Interviewer: The Bacillota sporulation protein YqfC has a single tyrosine in the sequence shown, on a strand in the binding site. The target is: MRRKFRMELSEILELPMDISLDLPRVVIVGDLGVLISNHRGLMQYSPDRIVVGVGAGQITISGDNLEIEEVGKEQMAVRGIIKFVEMNTA

The starting minibinder is: PEVSVRERRAFLRELREELSEEDARRVARLMLAHGEVKGNDDALEALYDRAAELISNPDLREALRTFMAALRTDEEAYEAVEEALEQ

Computed backbone of the complex, before any changes:
């Protein structure tokens, strides 16, 4: 928590993916897809809503015809018609 | 449940033989996603249903359910599917 308040977003974006800050990285590419790095698992899966766990809460992706295009221990990519991306943190 | 190395290789081979490369990769991605589910049985079933829609062979569908369950606890099985996707 304290590191988030002390770092600019530009500095966080430049950190190597192998640095363990327990922060998710979310990249939204227009309305084409969402890449989530450093995830803590898949919480919900449906064609119109995918929920991904992260260190401080969860990320909800809402849309239509959602598909998981890439998945692994470190990253997850969602494609489809993206309507909302919501971060629910404490 | 455990799945032997021979059974894993046979399953991945049959996927490639029966499905297009694109659909086989979709099934593999859904299998990995199933392995990443945390505490939600509805998500597990939804992932199985989505992958099973791509498979017409009933024996392969039954094997899919076994493999998806194994990926939740067997790191070697999970890694084997990841490696198959990278190739």
């Amino acid at each position: 928590m304290r590191r988030k308040f002390r770092m600019e977003l530009s500095e966080i974006l430049e950190l190597p993916m192998d640095i363990s800050l327990d922060l998710p990285r979310v990249v939204i590419v227009g309305d084409l897809g969402v890449l989530i790095s450093n995830h803590r698992g898949l919480m919900q899966y449906s064609p119109d809503r995918i929920v991904v766990g992260v260190g401080a809460g969860q990320i909800t992706i809402s849309g239509d015809n959602l598909e998981i295009e890439e998945v692994g221990k470190e990253q997850m990519a969602v494609r489809g018609i993206i309507k909302f991306v919501e971060m629910n943190t404490a | 449940p455990e799945v032997s190395v021979r059974e894993r290789r046979a399953f991945l081979r049959e996927l490639r033989e029966e499905l297009s490369e694109e659909d086989a990769r979709r099934v593999a991605r859904l299998m990995l996603a199933h392995g990443e589910v945390k505490g939600n049985d509805d998500a597990l079933e939804a992932l199985y249903d989505r992958a099973a829609e791509l498979i017409s062979n009933p024996d392969l569908r039954e094997a899919l359910r076994t493999f998806m369950a194994a990926l939740r606890t067997d790191e070697e099985a999970y890694e084997a599917v990841e490696e198959a996707l990278e190739q």

What surrounds that tyrosine?

Designer: The target's Tyr45 shares a strand with Leu42 and Met43, beside a stretch running from Glu67 to the loop residue Lys73. All structures and effects here are computed predictions, with no binding measurements behind them. Each mutant is compared with the template, the best binder so far.

Interviewer: What does Glu36Pro/Glu82Asp do? In helix 2, Glu36 pairs its backbone with the target's Leu42, touches His39 and forms a salt bridge with Lys73. Glu82, in helix 5, grazes target Gly72 and Lys73.

Designer: Predicted binding is far weaker, with no reliable placement on the target. Proline lacks an amide hydrogen and may disturb the backbone pairing.

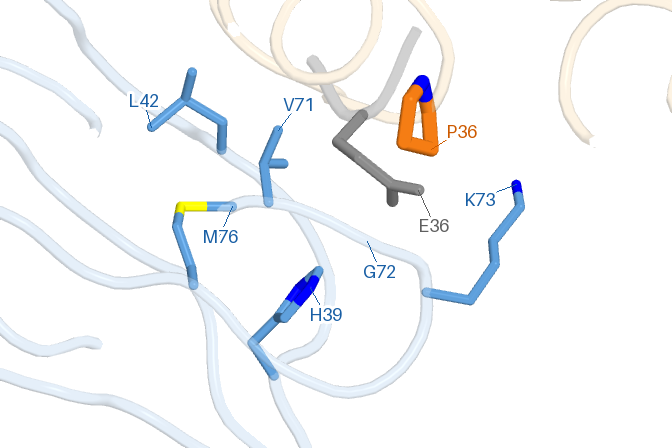
Glu36Pro overlaid on the template's pose near target His39, Leu42 and Lys73, with the old side chain gray, the new one orange and target residues blue. Dashes in these pictures mark polar contacts in a single prediction; the text follows the consensus of the predictions, so the two can differ.

Interviewer: And Arg26Leu/Leu32Trp/Ala33Val, all in helix 2? Leu32 rests on target Val71, Arg26 grazes Glu67, and Ala33 skims Leu42, Ile68 and Val71.

Designer: Predicted binding is much weaker, and the docking is uncertain. Two enlarged side chains may crowd Val71.

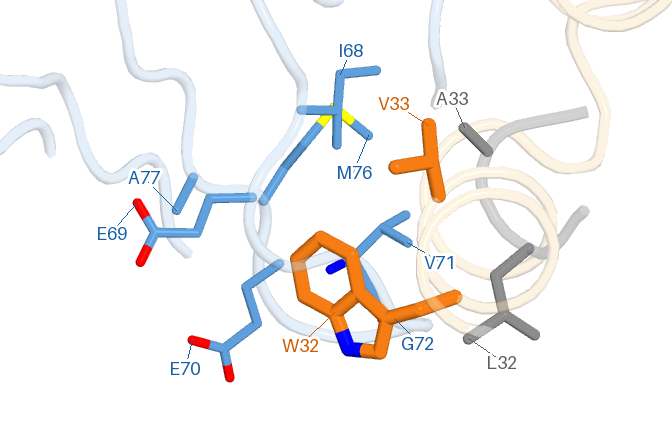
Leu32Trp/Ala33Val overlaid on the template's pose near target Ile68 and Val71.

Interviewer: Arg29Gln/Val37Leu/Glu82Val? Arg29 lies against target Glu69 and hydrogen-bonds to its backbone, Val37 in the following loop touches Leu42, and Glu82 is peripheral.

Designer: This gives far weaker predicted binding. Without a dependable pose, the cause stays open.

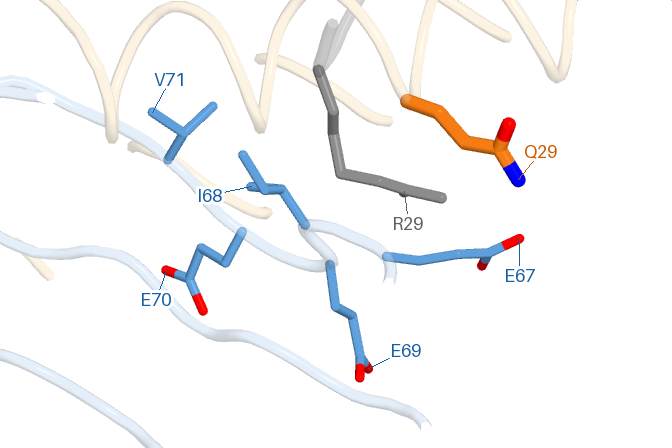
Arg29Gln overlaid on the template's pose near target Ile68 and Glu69.

Interviewer: What about Leu30Gly/Leu47Gln? Leu30 brushes the target's Tyr45, while Leu47 leans on it from helix 3.

Designer: Predicted binding is much weaker, with no settled arrangement. The ring probably loses nonpolar cover, and glycine may loosen helix 2.

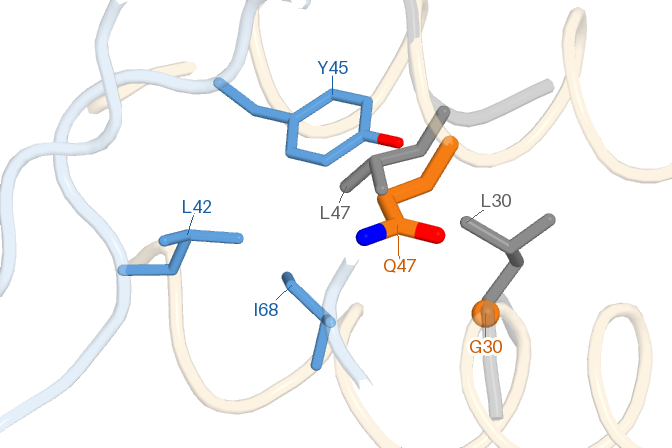
Leu47Gln/Leu30Gly overlaid on the template's pose near target Leu42 and Tyr45.

Interviewer: Leu32Phe/Lys38Arg? Leu32 covers target Val71, and the loop residue Lys38 touches Gly41 and pairs its backbone with Leu42.

Designer: Far weaker predicted binding, and no trustworthy pose. An aromatic ring at 32 may fit poorly, though the arginine could also be responsible.

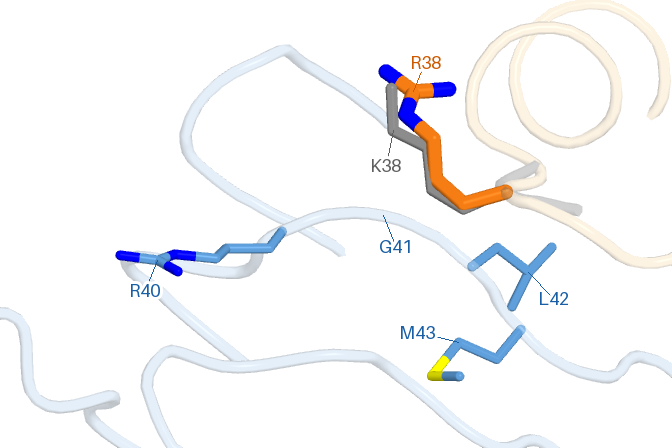
Lys38Arg near target Arg40, Gly41, Leu42 and Met43.

Interviewer: Leu47Lys/Glu82Lys replaces the leucine on target Tyr45 and the glutamate near Lys73. How does it fare?

Designer: Predicted binding is much weaker, and the complex is poorly defined. One lysine may bury a charge, while the other may repel Lys73.

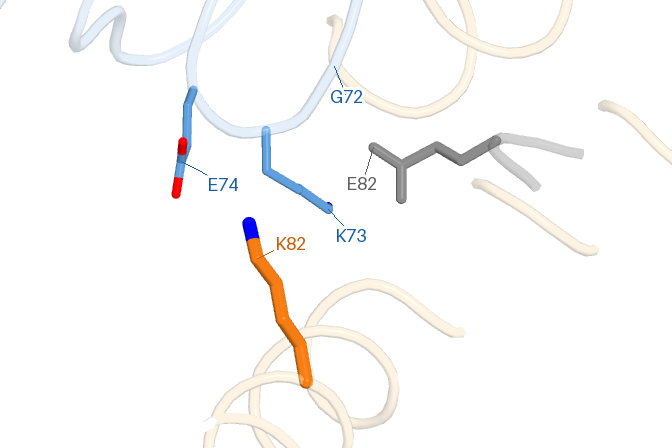
Glu82Lys overlaid on the template's pose near target Gly72, Lys73 and Glu74.

Interviewer: Arg26His/Tyr78Asp/Glu82Leu? Tyr78, in helix 5, lies against target Lys73, while Arg26 and Glu82 only skim Glu67 and the Lys73 loop.

Designer: Predicted binding is far weaker, without a credible pose. Aspartate could attract Lys73, but removing the ring may cost packing.

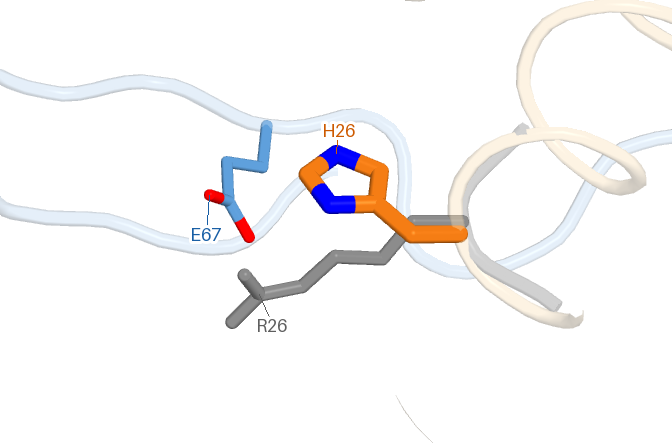
Arg26His overlaid on the template's pose near target Glu67.

Interviewer: Leu30Phe/Arg50Thr? Leu30 brushes target Tyr45. Arg50, in helix 3, hydrogen-bonds to that tyrosine and forms a salt bridge with Glu67.

Designer: The result is much weaker predicted binding and uncertain placement. Threonine is uncharged and probably too short to reach both partners.

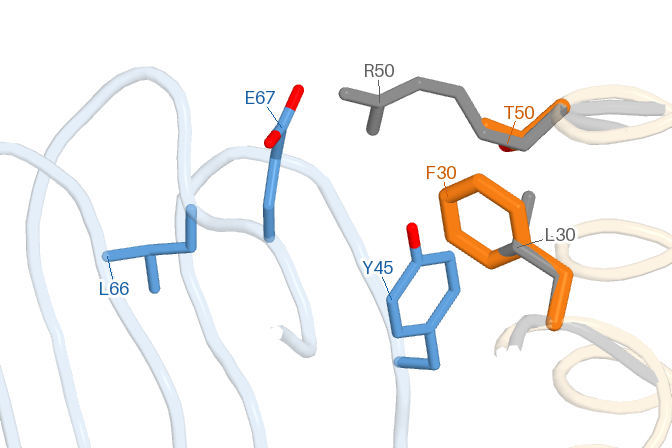
Arg50Thr/Leu30Phe overlaid on the template's pose near target Tyr45 and Glu67.

Interviewer: Glu36Tyr/Leu47Met changes the binder's partners for target Lys73 and Tyr45. What happens?

Designer: Predicted binding is far weaker. Tyr36 keeps the backbone pairing, spreads over target His39 and Val71 to Lys73, and hydrogen-bonds to the Lys73 backbone. Met47 touches Leu42 and Tyr45. However, the salt bridges from binder positions 36 and 50 vanish, as does Tyr78's contact with Lys73, which may outweigh the added packing.

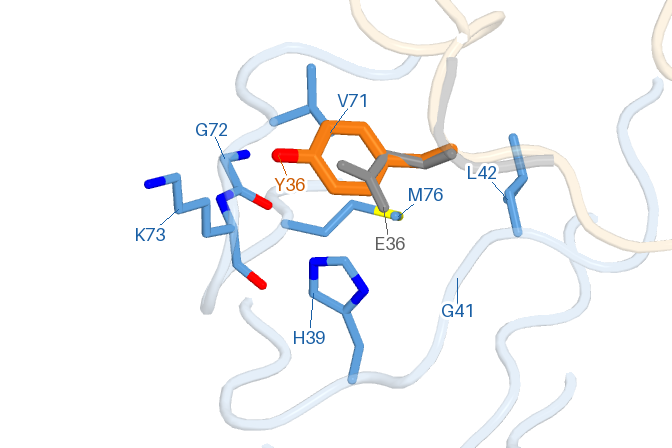
Glu36Tyr near target His39, Leu42, Val71 and Lys73.

Interviewer: Arg26His/Tyr78Leu/Glu82Leu? Of these, only Tyr78 has a firm contact, with target Lys73.

Designer: Predicted binding is much weaker, with no convincing pose. Leucine at 78 fares like aspartate, so either the ring matters or the two shared mutations do the damage.

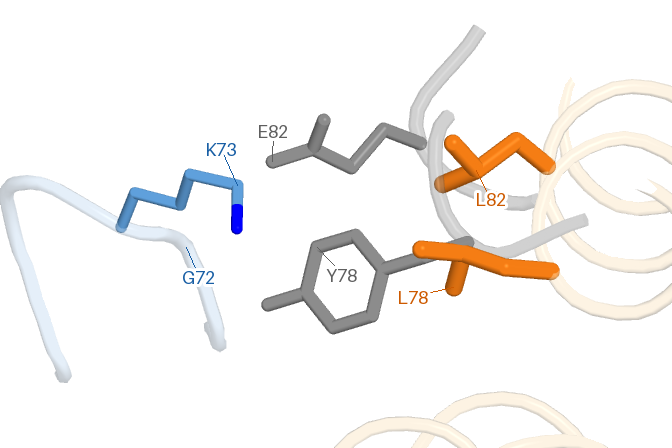
Tyr78Leu/Glu82Leu near target Gly72 and Lys73.

Interviewer: Arg29Val/Lys38Ile/Tyr78Phe? The old residues touch target Glu69, Gly41 and Lys73 respectively.

Designer: Predicted binding is stronger, and this becomes the template. Val29 gives up the hydrogen bond but touches target Ile68 as well as Glu69. Ile38 keeps the backbone pairing and adds Met43, while Phe78 only grazes Gly72. The binder's Leu30 and Arg50 also settle against Tyr45. Nonpolar packing along the strands is a plausible reason, though no mutation is isolated.

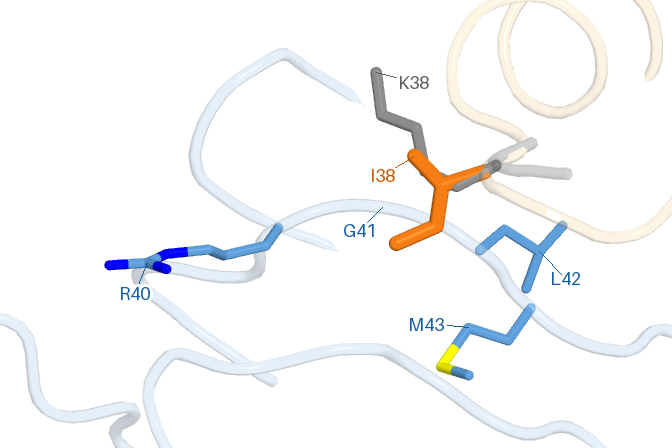
Lys38Ile near target Gly41, Leu42 and Met43.

Interviewer: Glu36Arg/Glu79Asp? In this template, Glu36 touches target His39 and Val71 and pairs with Leu42. Glu79, in helix 5, has no lasting contact.

Designer: Stronger predicted binding makes this the new template. Arg36 retains the pairing, lies along target Lys73 and hydrogen-bonds to its backbone, while Asp79 forms a salt bridge with that lysine. The two may work together, one holding its backbone and the other its charge.

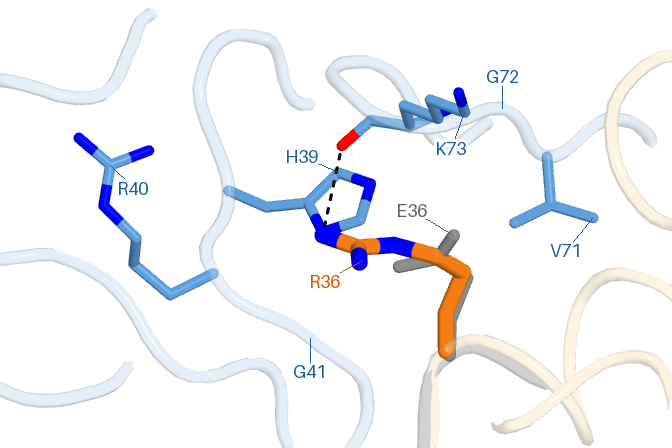
Glu36Arg near target His39, Val71 and Lys73.

Interviewer: Glu2Asn/Arg6Glu, near the binder's amino terminus, where neither residue steadily touches the target?

Designer: Predicted binding is essentially unchanged, and the template stays. The new residues also remain clear of the interface.

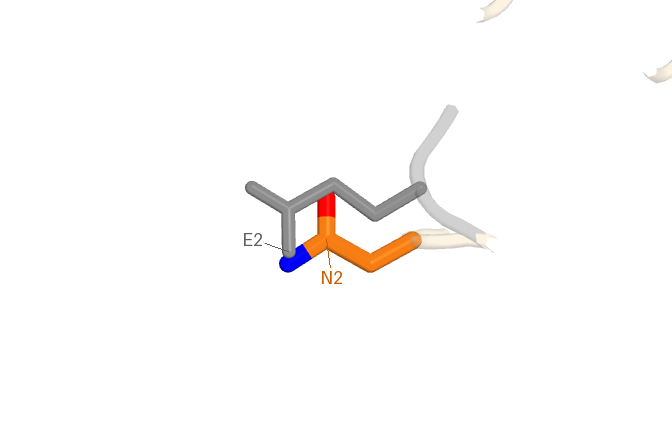
Glu2Asn, with the old binder overlaid on the new pose and no target residue close enough to draw.

Interviewer: Val29Ser/Ile38Val? Val29 rests on target Ile68 and Glu69, and Ile38 now spans Arg40, Gly41 and Met43.

Designer: Predicted binding is weaker. Ser29 hydrogen-bonds to the Glu69 backbone but loses the packing. Val38 keeps only Gly41 and the backbone pairing, and the binder's Leu47 leaves Leu42. Although its Ala33 gains Ile68, the smaller side chains probably cover too little.

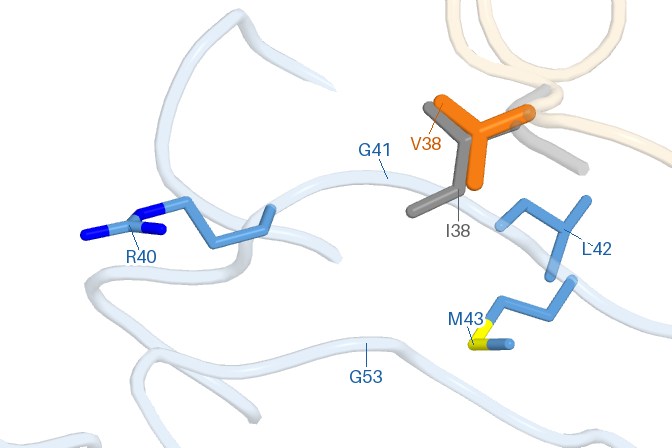
Ile38Val near target Arg40, Gly41 and Met43.

Interviewer: Arg16Lys/Leu32Ala/Glu82Gln? Arg16, in helix 1, has no steady contact, Leu32 covers target Val71, and Glu82 skims that region.

Designer: Here predicted binding is weaker. Lys16 stays clear, Ala32 hardly reaches Val71, and the binder's Arg36 loses its hydrogen bond to Lys73. Gln82 bonds to the Val71 backbone, apparently without making up the loss.

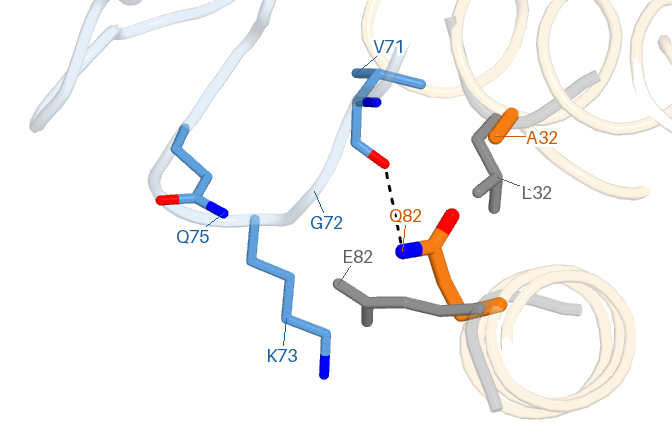
Glu82Gln/Leu32Ala near target Val71, Gly72 and Lys73.

Interviewer: And Leu32Ala/Ala43Thr/Glu82Gln? Besides the pair near target Val71, this changes Ala43, which touches Gln44 from helix 3.

Designer: Predicted binding is weaker again. Thr43 touches target Leu42 through Tyr45 and hydrogen-bonds to the Met43 backbone, while Ala32 and Gln82 behave as before. Shortening Leu32 is a likely cost in both mutants, but is never separated from Glu82Gln.

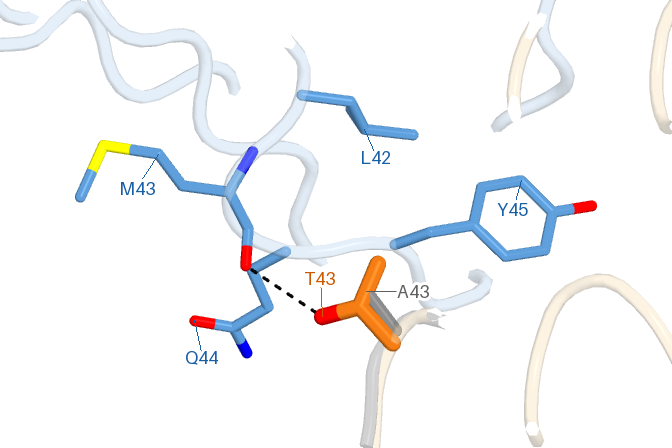
Ala43Thr near target Leu42, Met43, Gln44 and Tyr45.

Interviewer: Arg26Tyr/Asn40Met/Ala43Val? Arg26 grazes target Glu67, the loop residue Asn40 hydrogen-bonds to the Met43 backbone, and Ala43 touches Gln44.

Designer: Predicted binding is far weaker. Tyr26 hydrogen-bonds to Glu67 and Val43 adds Leu42, but Met40 loses steady contact. The binder's Arg25 also comes close to the like-charged target Arg6, although its Glu22 pairs with target Arg2. The lost backbone bond and that repulsion may both contribute.

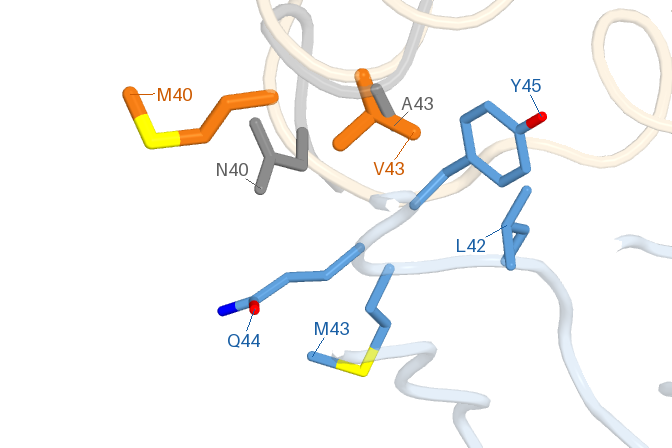
Ala43Val/Asn40Met near target Leu42, Met43 and Gln44, with the old binder overlaid on the new pose.

Interviewer: Val29Arg/Ile38Lys/Phe78Trp? Val29 covers target Ile68 and Glu69, Ile38 spans Arg40 to Met43, and Phe78 now lies on Gly72 and Lys73.

Designer: Predicted binding is much weaker. Arg29 loses Ile68, Lys38 loses Gly41 and Met43, and Trp78 trades Lys73 for Val71. The binder's Arg36 also loses its hydrogen bond to Lys73. This fits a preference for branched nonpolar residues at 29 and 38, though tryptophan may share the blame.

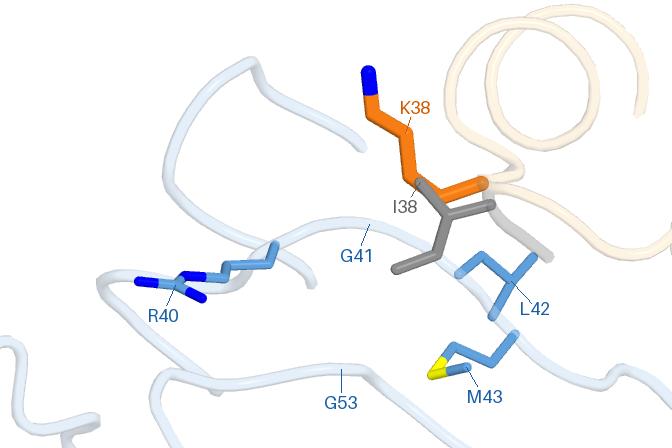
Ile38Lys near target Arg40, Gly41 and Met43.

Interviewer: Which design comes out best?

Designer: The template carrying Arg29Val/Glu36Arg/Lys38Ile/Tyr78Phe/Glu79Asp, with a confidently modelled interface and far stronger predicted binding than the start. Its sequence is: PEVSVRERRAFLRELREELSEEDARRVAVLMLAHGRVIGNDDALEALYDRAAELISNPDLREALRTFMAALRTDEEAFDAVEEALEQ

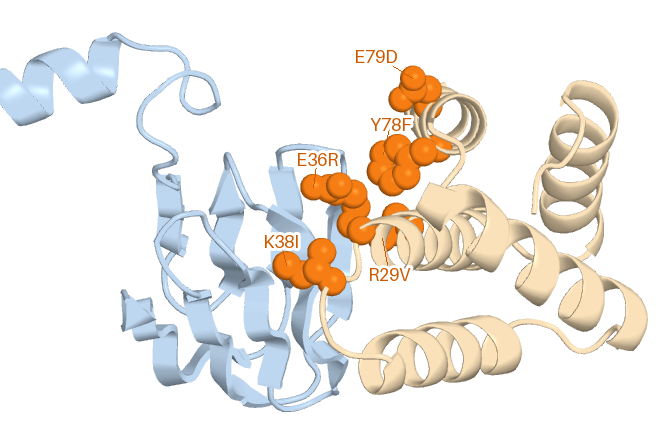
The final complex, with the target pale blue, the binder pale orange and side chains that differ from the start as orange spheres.

Interviewer: So what does this target want?

Designer: The predictions favor backbone pairing from binder positions 36 and 38 to target Leu42, with Asn40 bonding to the Met43 backbone. Around that, they favor medium-sized nonpolar side chains: Val29 on target Ile68, Leu32 on Val71, Val37 on Leu42, Ile38 on Met43, and Leu47 on Leu42 and Tyr45. The binder's Arg50 covers Tyr45 and pairs with Glu67, while its Arg36, Phe78, Glu75 and Asp79 surround target Lys73.

They disfavor proline at binder position 36, aromatics or alanine at 32, polar residues at 47, smaller or charged residues at 29 and 38, and losing Asn40 or Arg50. Since every mutant combines mutations, these preferences are inferences, and extra contacts alone do not ensure stronger predicted binding.